# A nanobody against a helix-turn-helix protein

The target is a small helix-turn-helix protein, or possibly one domain of a larger one, and the binder is a nanobody (VHH).

Target sequence: MLNRALFKAELVKNGYTFKSMANEIGISERTFSTRVKTGDFGSSEIDIMVDRLHIKDPRPVFFAQLVT

Starting nanobody: QVQLQESGGGLVQAGGSLRLSCAASGGTSSISDMAWFRQAPGKAREFAAGIDLEFDYTDYEDSVKGRFTISRDNAKNTMYLQMNSLKPEDTAVYYCAAGLKDINIPIEEMSAYAYWGKGTQVTVSS

This is the structural model for those sequences.
């Protein structure tokens, strides 16, 4: 579900770390790491990240199996 | 496949320091997570410290946080555990573990790791 390579690229491009992005979406760094592993970010968490990372199309990043 | 070899264990006085090394060889480009687990006499093997190499995220068991520091030299395929302010309770066999990319399991879980070293003994005397 989550495309980790694209997600990492967006974090780096926008100057975010795991810690700083976890703080932005209101979860612990450990919980953030688990979300990245499972790909199970909530819709409100995705909305925040799309805004902060200036993502034009969230589908390739957060919903990779839905893109054909 | 991936082979892991620990070194740096030994006997140290309480308050002392040790640095453990874990050298990885074989198909190491597939490794995304590495960790140290430890097993005290009569206890289950438990997470001590781990690193997500893809995101440079590190995590520690609460009892070692602030005293242990995990790091990796990617050029040497070697992971380190710097153990400071050692206590007798830290006495255990320390195991290096490696997990493959595409494993969707948190780094503190034993099931995240497919490859294990033989372990190195750390003994902290009072």
């Amino acid at each position: 579900m989550l495309n980790r390579a694209l997600f990492k690229a967006e974090l780096v491009k926008n100057g975010y770390t795991f810690k700083s992005m976890a703080n932005e979406i209101g979860i612990s760094e450990r919980t953030f790491s688990t979300r990245v592993k499972t790909g199970d970010f909530g819709s409100s968490e995705i909305d925040i990240m799309v805004d902060r990372l200036h993502i034009k199309d969230p589908r390739p990043v957060f919903f990779a199996q839905l893109v054909t | 496949q991936v082979q892991l070899q620990e070194s740096g264990g030994g006997l140290v006085q309480a308050g002392g320091s040790l640095r453990l090394s874990c050298a990885a060889s074989g198909g190491t480009s597939s490794i995304s997570d590495m960790a140290w687990f430890r097993q005290a006499p009569g206890k289950a093997r438990e997470f001590a410290a781990g690193i997500d190499l893809e995101f440079d995220y590190t995590d520690y068991e609460d009892s070692v946080k602030g005293r242990f520091t995990i790091s990796r030299d990617n050029a040497k395929n070697t992971m380190y555990l710097q153990m400071n302010s050692l206590k007798p309770e830290d006495t255990a066999v320390y195991y290096c573990a490696a997990g493959l990319k595409d494993i969707n399991i948190p780094i503190e879980e034993m099931s995240a790791y497919a490859y294990w070293g033989k372990g190195t003994q750390v003994t902290v005397s009072s």

The site is helical. On the target, Phe7, Leu11, Phe18 and Val36 offer hydrophobic surface, Arg4, Lys8, Arg30 and Lys37 supply positive charge, and Glu29, Ser33, Thr34 and Thr38 complete the face. The nanobody meets it mainly through CDR2 and CDR3. Numbering runs sequentially along each chain and follows no antibody scheme.

All structures and binding outcomes here come from computation, not experiment. Each step substitutes binder residues in the working design, the best so far, and is judged against it.

## CDR2 and the neighbourhood of target Lys37

Step 1 is Asp52Leu/Phe55Ile, in CDR2. Asp52 forms a salt bridge with target Lys37, while Phe55 rests against target Arg4, Phe7, Lys8, Phe18 and Val36. Predicted binding is greatly reduced, and the nanobody can no longer be placed with confidence. A charge pair and a broad aromatic contact go together, so the blame cannot be divided.

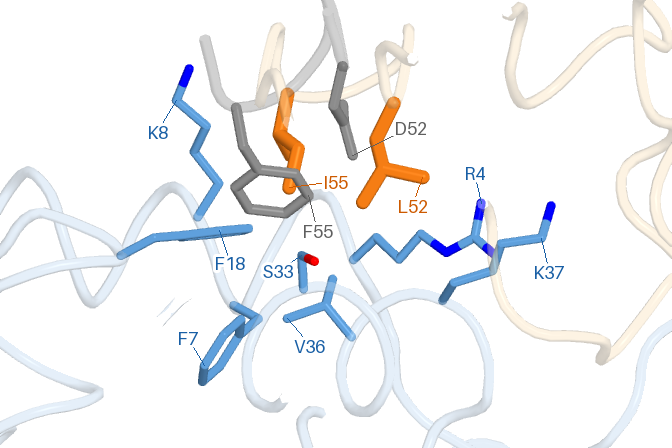
Asp52Leu/Phe55Ile near target Phe7, Phe18 and Lys37, with old side chains in gray, new ones in orange and target residues in blue. These views use one predicted model apiece and draw its polar contacts as dashes; the text counts only contacts that most of the models share.

Step 2, Asn104Ile, alters a CDR3 residue that hydrogen-bonds to target Arg4 and lies against Lys37. It is predicted to be strongly deleterious, with no dependable binding mode. A hydrophobic side chain probably sits poorly beside these charged residues.

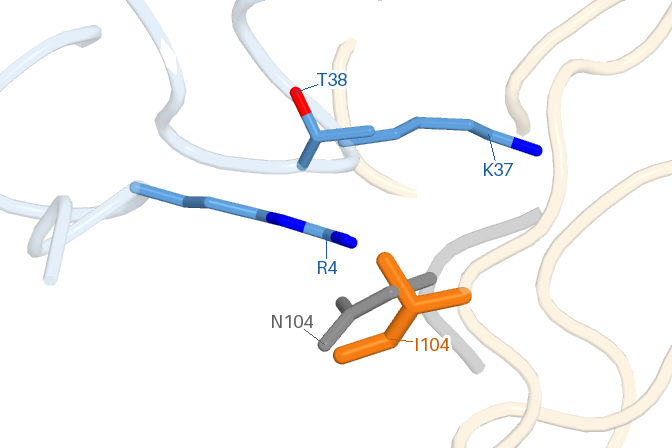
Asn104Ile beside target Arg4, Lys37 and Thr38.

In step 3, Tyr57Lys replaces the CDR2 ring that covers target Phe18, Glu29 and Ser33. This is expected to reduce affinity sharply, and the complex becomes uncertain. Lysine could in principle pair with Glu29, but it seems a poor substitute for a flat packing surface.

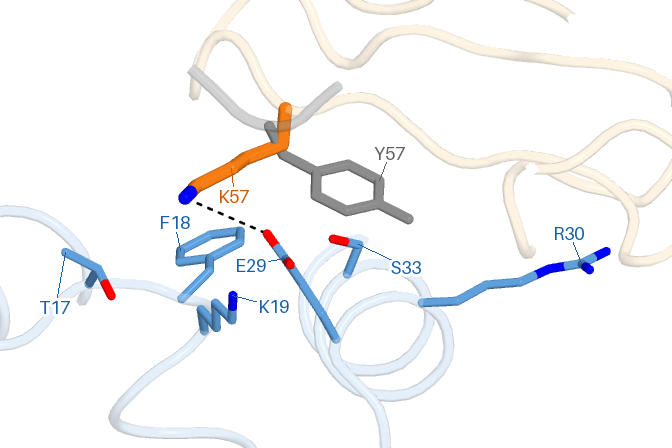
Tyr57Lys with target Phe18, Glu29, Arg30 and Ser33.

Step 4 tests Phe55Leu, at the ring lying among target Phe7, Phe18, Val36 and the stems of Arg4 and Lys8. Predicted binding falls steeply, and no convincing arrangement emerges. Leucine is still hydrophobic, which suggests that this patch needs the size or flatness of an aromatic ring.

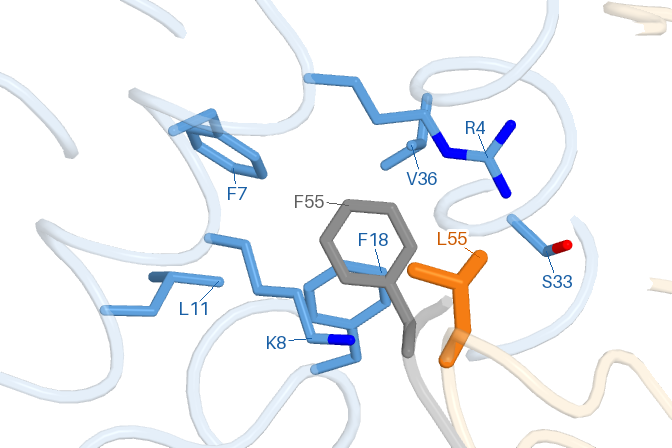
Phe55Leu amid target Phe7, Lys8, Leu11, Phe18 and Val36.

Step 5 brings Ile103Trp/Ile107Gln to CDR3. Both isoleucines graze target Lys37, and Ile103 also brushes Arg4. The pair is predicted to be highly deleterious and leaves the docking unresolved. Such light contacts do not explain so large a loss.

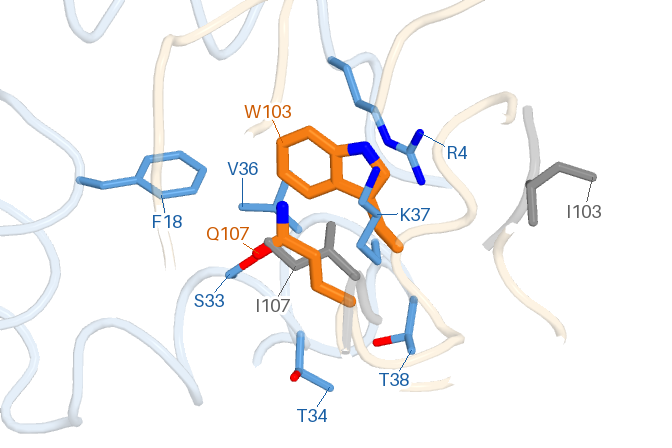
Ile103Trp/Ile107Gln laid onto the earlier design's pose, near target Arg4, Ser33 and Lys37.

## The aromatic patch and the contacts with target Arg4 and Lys37

Step 6, Asn104Val, returns to the amide that touches target Arg4 and Lys37. Predicted binding is much reduced, with no trustworthy model of the complex. Valine is close to asparagine in size, so lost polarity or the branch near the backbone is a likelier cause than bulk.

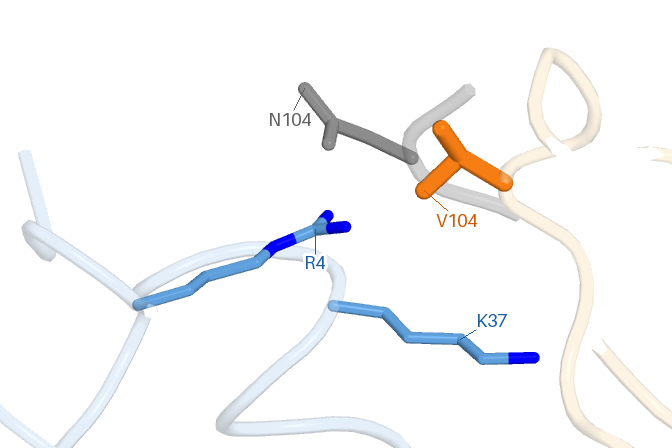
Asn104Val next to target Arg4 and Lys37.

Step 7 is Tyr57Asn, again at the ring over target Phe18, Glu29 and Ser33. A large drop in affinity is expected, and the nanobody finds no settled position. Neither a long charged side chain nor a short neutral one replaces tyrosine, which points to the ring's packing.

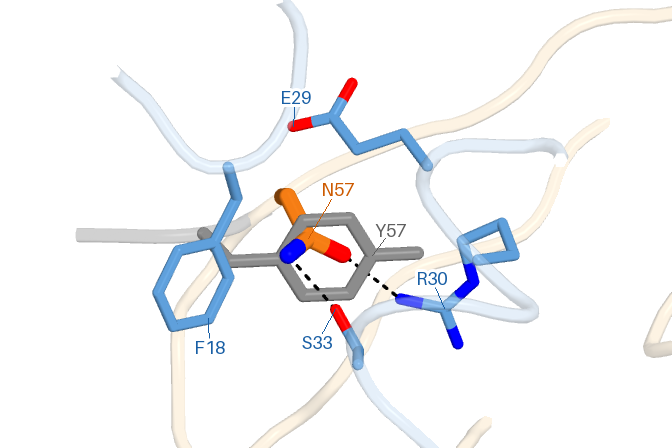
Tyr57Asn facing target Phe18, Glu29, Arg30 and Ser33.

Step 8 applies Asp52Leu alone, at the salt bridge to target Lys37. Predicted binding is reduced, though less severely than in step 1, and the placement is again unreliable. Leucine cannot compensate the lysine's charge, a likely cost even with Phe55 in place.

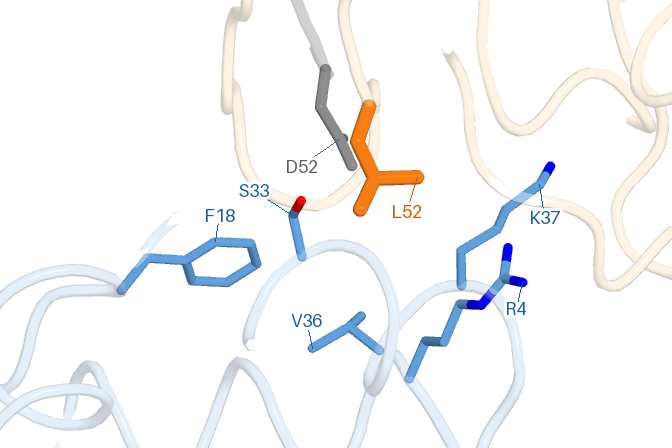
Asp52Leu near target Ser33, Val36 and Lys37.

Step 9 combines Ile103Val/Asn104Phe. Ile103 only skims target Arg4 and Lys37, whereas Asn104 bonds to the first and leans on the second. The combination is predicted to be severely deleterious, yielding no credible pose. It fits the earlier results with hydrophobic residues at 104, although Val103 may contribute. The working design is still the starting sequence.

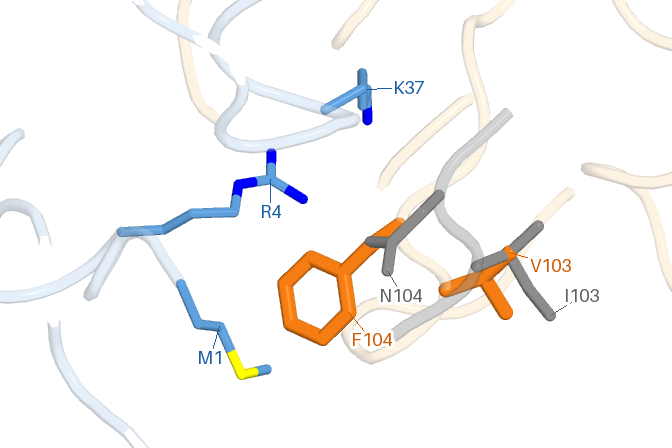
Ile103Val/Asn104Phe with target Met1, Arg4 and Lys37.

Step 10 is Phe55Trp/Ile103His, changing the ring on the target's Phe7 and Phe18 patch and the light contact with its Arg4 and Lys37. Predicted binding is improved, and both substitutions enter the working design.

Trp55 packs against target Phe7, Lys8, Phe18 and now Leu11, giving up Arg4 and Val36. His103 makes a backbone hydrogen bond to target Arg4 and settles against Lys37. Meanwhile binder Glu54 loses its packing on Arg4, and Asn104 its hydrogen bond to it. The larger ring plausibly reaches more hydrophobic surface, and histidine may suit the charged surroundings, but neither is tested alone.

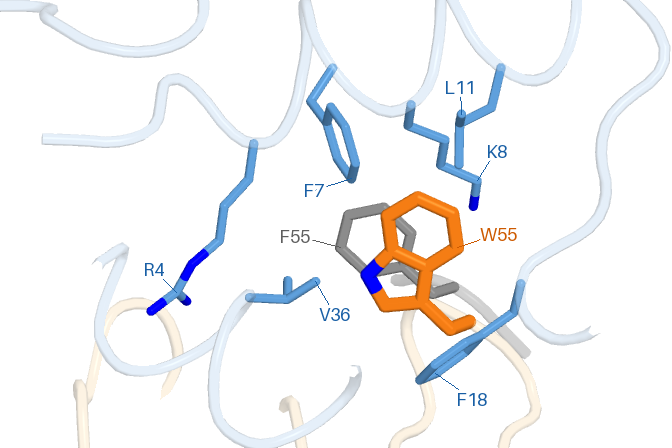
Phe55Trp among target Phe7, Lys8, Leu11 and Phe18.

## Along the CDR3 loop

Step 11, Ile105Asn, concerns a residue in only glancing contact with target Lys37. It is expected to enhance affinity and is carried forward. Asn105 is just as peripheral, but binder Lys101 gains a backbone hydrogen bond to target Arg4. The benefit may therefore be indirect, through the way the loop sits.

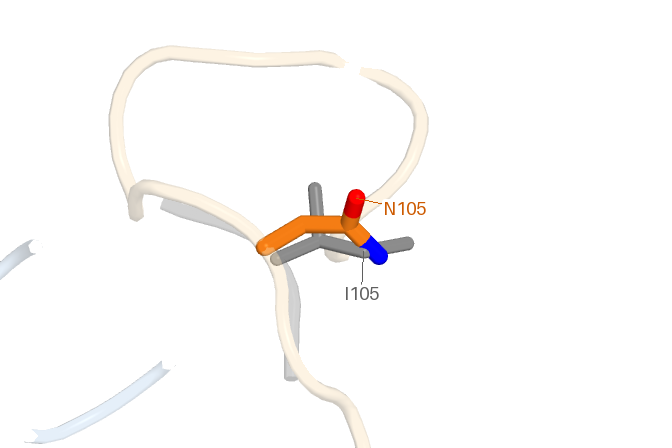
Ile105Asn, with no target residue close enough to be drawn.

Step 12 tries Ile107His, where isoleucine lightly touches target Ser33 and Lys37. Predicted binding is greatly reduced, and the pose becomes doubtful. The old contacts hardly account for this. Together with step 5, it hints that polar residues fit poorly here.

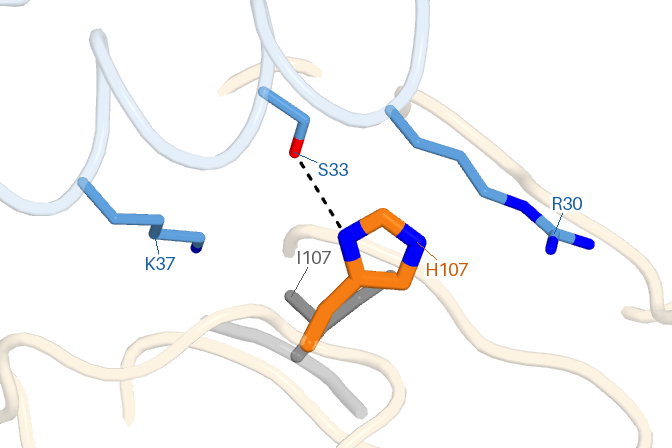
Ile107His near target Arg30, Ser33 and Lys37.

Step 13 is Pro106His/Glu108Leu. Pro106 sits against target Thr34, and Glu108 is at the fringe of Arg30 and Thr34. The change is predicted to be strongly deleterious. Yet His106 hydrogen-bonds to target Ser33 and packs against Ser33 and Thr34, while Leu108 lies along Arg30. Binder Lys101, however, loses its backbone bond to target Arg4. Removing proline's rigidity, or a negative charge near Arg30, may cost more than the new contacts return.

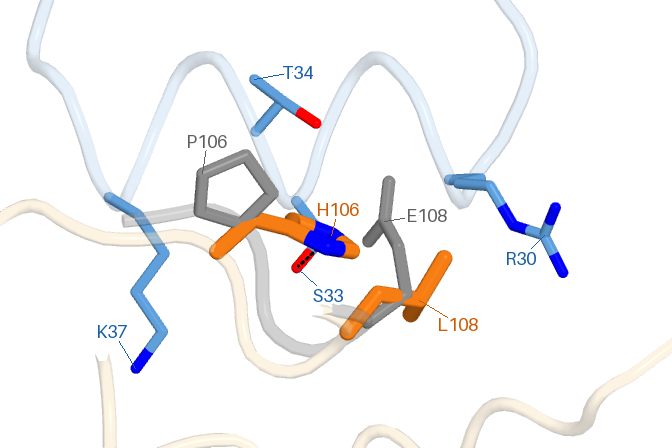
Pro106His/Glu108Leu beside target Arg30, Ser33 and Thr34.

Step 14, Asn105Asp, puts a charge on the residue that just reaches target Lys37. Predicted binding is reduced. Asp105 forms no salt bridge and stays marginal, while binder Glu54 loses one that it makes with target Lys8 in the working design. A basic site evidently need not reward every added acid, though local contacts do not explain the distant loss.

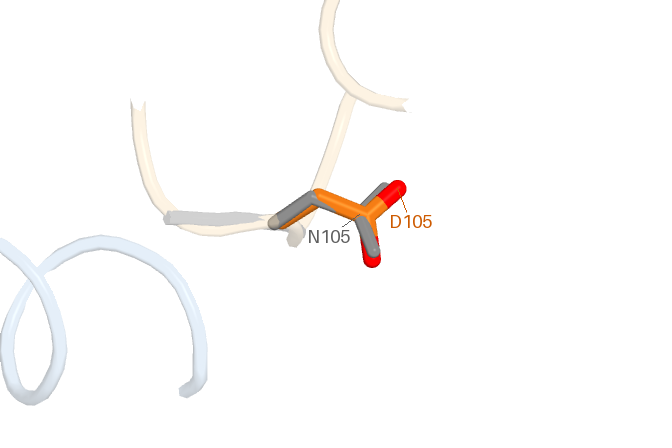
Asn105Asp, shown without target residues because none lies close enough.

In step 15, Asn104Gln lengthens an amide that, in the current working design, again hydrogen-bonds to target Arg4. It is predicted to be beneficial and is kept. Gln104 gives up that bond and only brushes target Arg4, Lys37 and Thr38, while binder Ile107 now packs against Lys37. The bond itself thus appears dispensable. What glutamine shares with asparagine, unlike isoleucine, valine or phenylalanine, is a polar amide, which may suit both the loop and its charged neighbours.

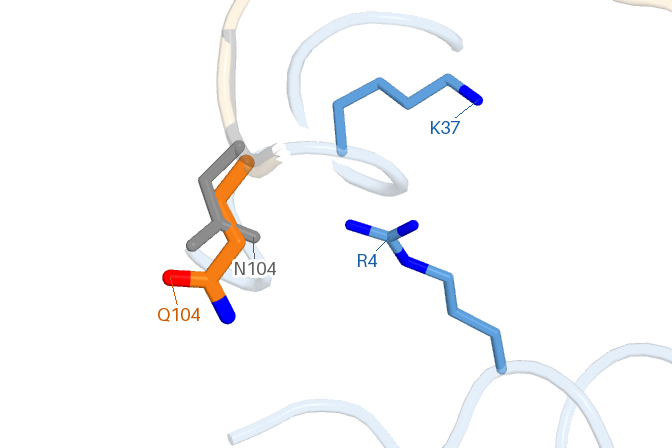
Asn104Gln alongside target Arg4 and Lys37.

Step 16 makes Pro106Glu, at the contact with target Thr34. This is expected to reduce affinity substantially, and no well-defined complex results. As in step 13, the loop may depend on proline's constrained backbone or its compact fit against the threonine.

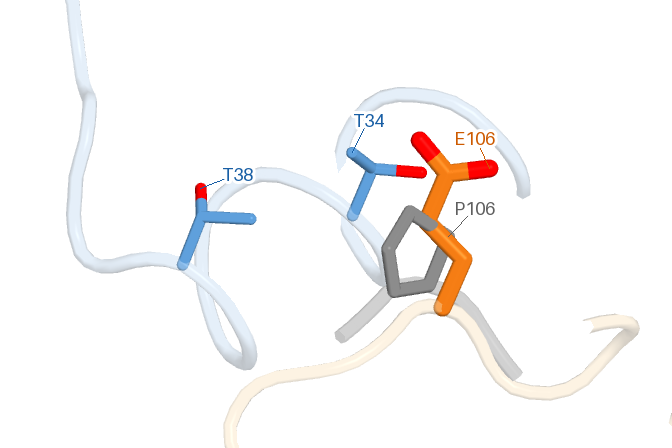
Pro106Glu near target Thr34 and Thr38.

## The contacts with target Lys37 and Arg30

Step 17 is Asp33Gly/Asp102Thr. Binder Asp33, in CDR1, forms a salt bridge with target Lys37, and Asp102, in CDR3, is only just in touch with Arg4. Predicted binding is far weaker, with the orientation left uncertain. The missing salt bridge is the obvious suspect, but two acids go at once and glycine may also loosen the backbone.

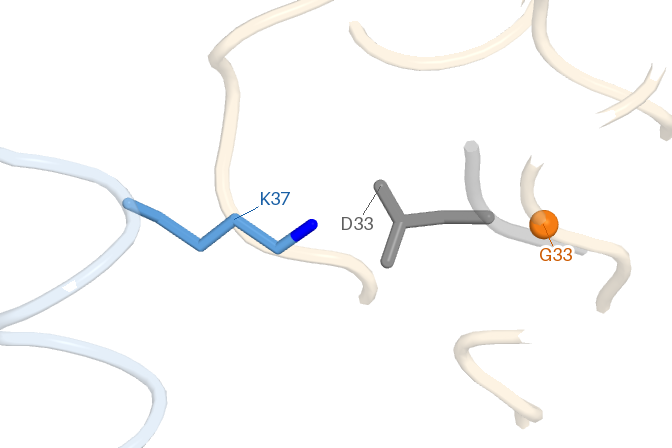
Asp33Gly next to target Lys37.

Step 18 pairs Tyr57Asn/Asp59Tyr in CDR2. Tyr57 covers target Phe18, Glu29 and Ser33 and now also hydrogen-bonds to the backbone of Arg30, whose side chain forms a salt bridge with Asp59. The pair is predicted to be heavily deleterious, and no reliable docking is found. A tyrosine two positions along does not make up for the one removed, and it sacrifices a charge pair as well.

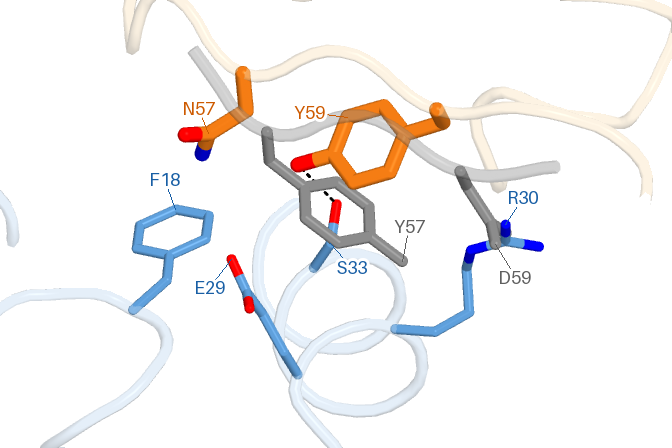
Tyr57Asn/Asp59Tyr with target Phe18, Glu29, Arg30 and Ser33.

## The assembled interface

The best design is the one from step 15, carrying Phe55Trp/Ile103His/Asn104Gln/Ile105Asn. Its predicted binding is greatly improved over the start, although the modelled interface is only moderately confident.

Final nanobody: QVQLQESGGGLVQAGGSLRLSCAASGGTSSISDMAWFRQAPGKAREFAAGIDLEWDYTDYEDSVKGRFTISRDNAKNTMYLQMNSLKPEDTAVYYCAAGLKDHQNPIEEMSAYAYWGKGTQVTVSS

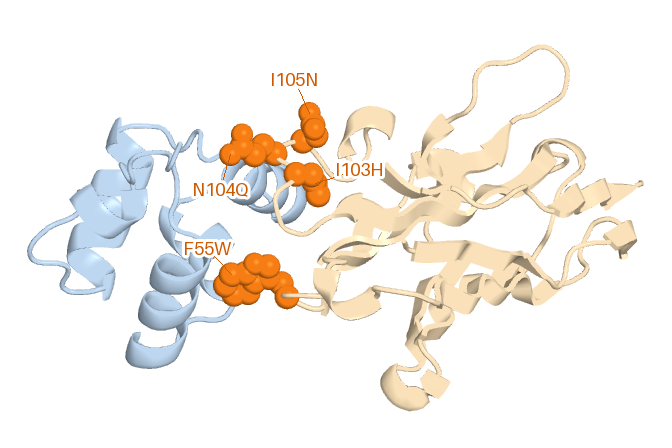
The whole final complex, with the target in pale blue, the binder in pale orange and the side chains that differ from the start as orange spheres.

## What this target wants

The predictions favor aromatic packing surrounded by well-placed acids. Binder position 55 needs a large ring, with the final tryptophan lying against target Lys8, Leu11 and Phe18. Position 57 favors tyrosine, covering target Phe18, Glu29 and Ser33 and bonding to the Arg30 backbone. Binder Asp33 and Asp52 pair with target Lys37, Glu54 with Lys8, and Asp59 with Arg30, which also has a backbone hydrogen bond from framework Tyr60. Of these acids, only Asp52 is tested alone.

In CDR3, the predictions favor neutral amides at 104 and 105, proline at 106 against target Thr34, and isoleucine at 107 against Lys37. His103, introduced together with Trp55, also packs on Lys37, and both it and binder Lys101 make backbone hydrogen bonds to target Arg4.

They disfavor aliphatic residues at 52 and 55, losing the ring at 57, hydrophobic residues at 104, an acid at 105, and the replacements tried at 106 and 107. New contacts alone are a poor guide here, since the favored substitutions in CDR3 seem to act partly through their neighbours in the loop.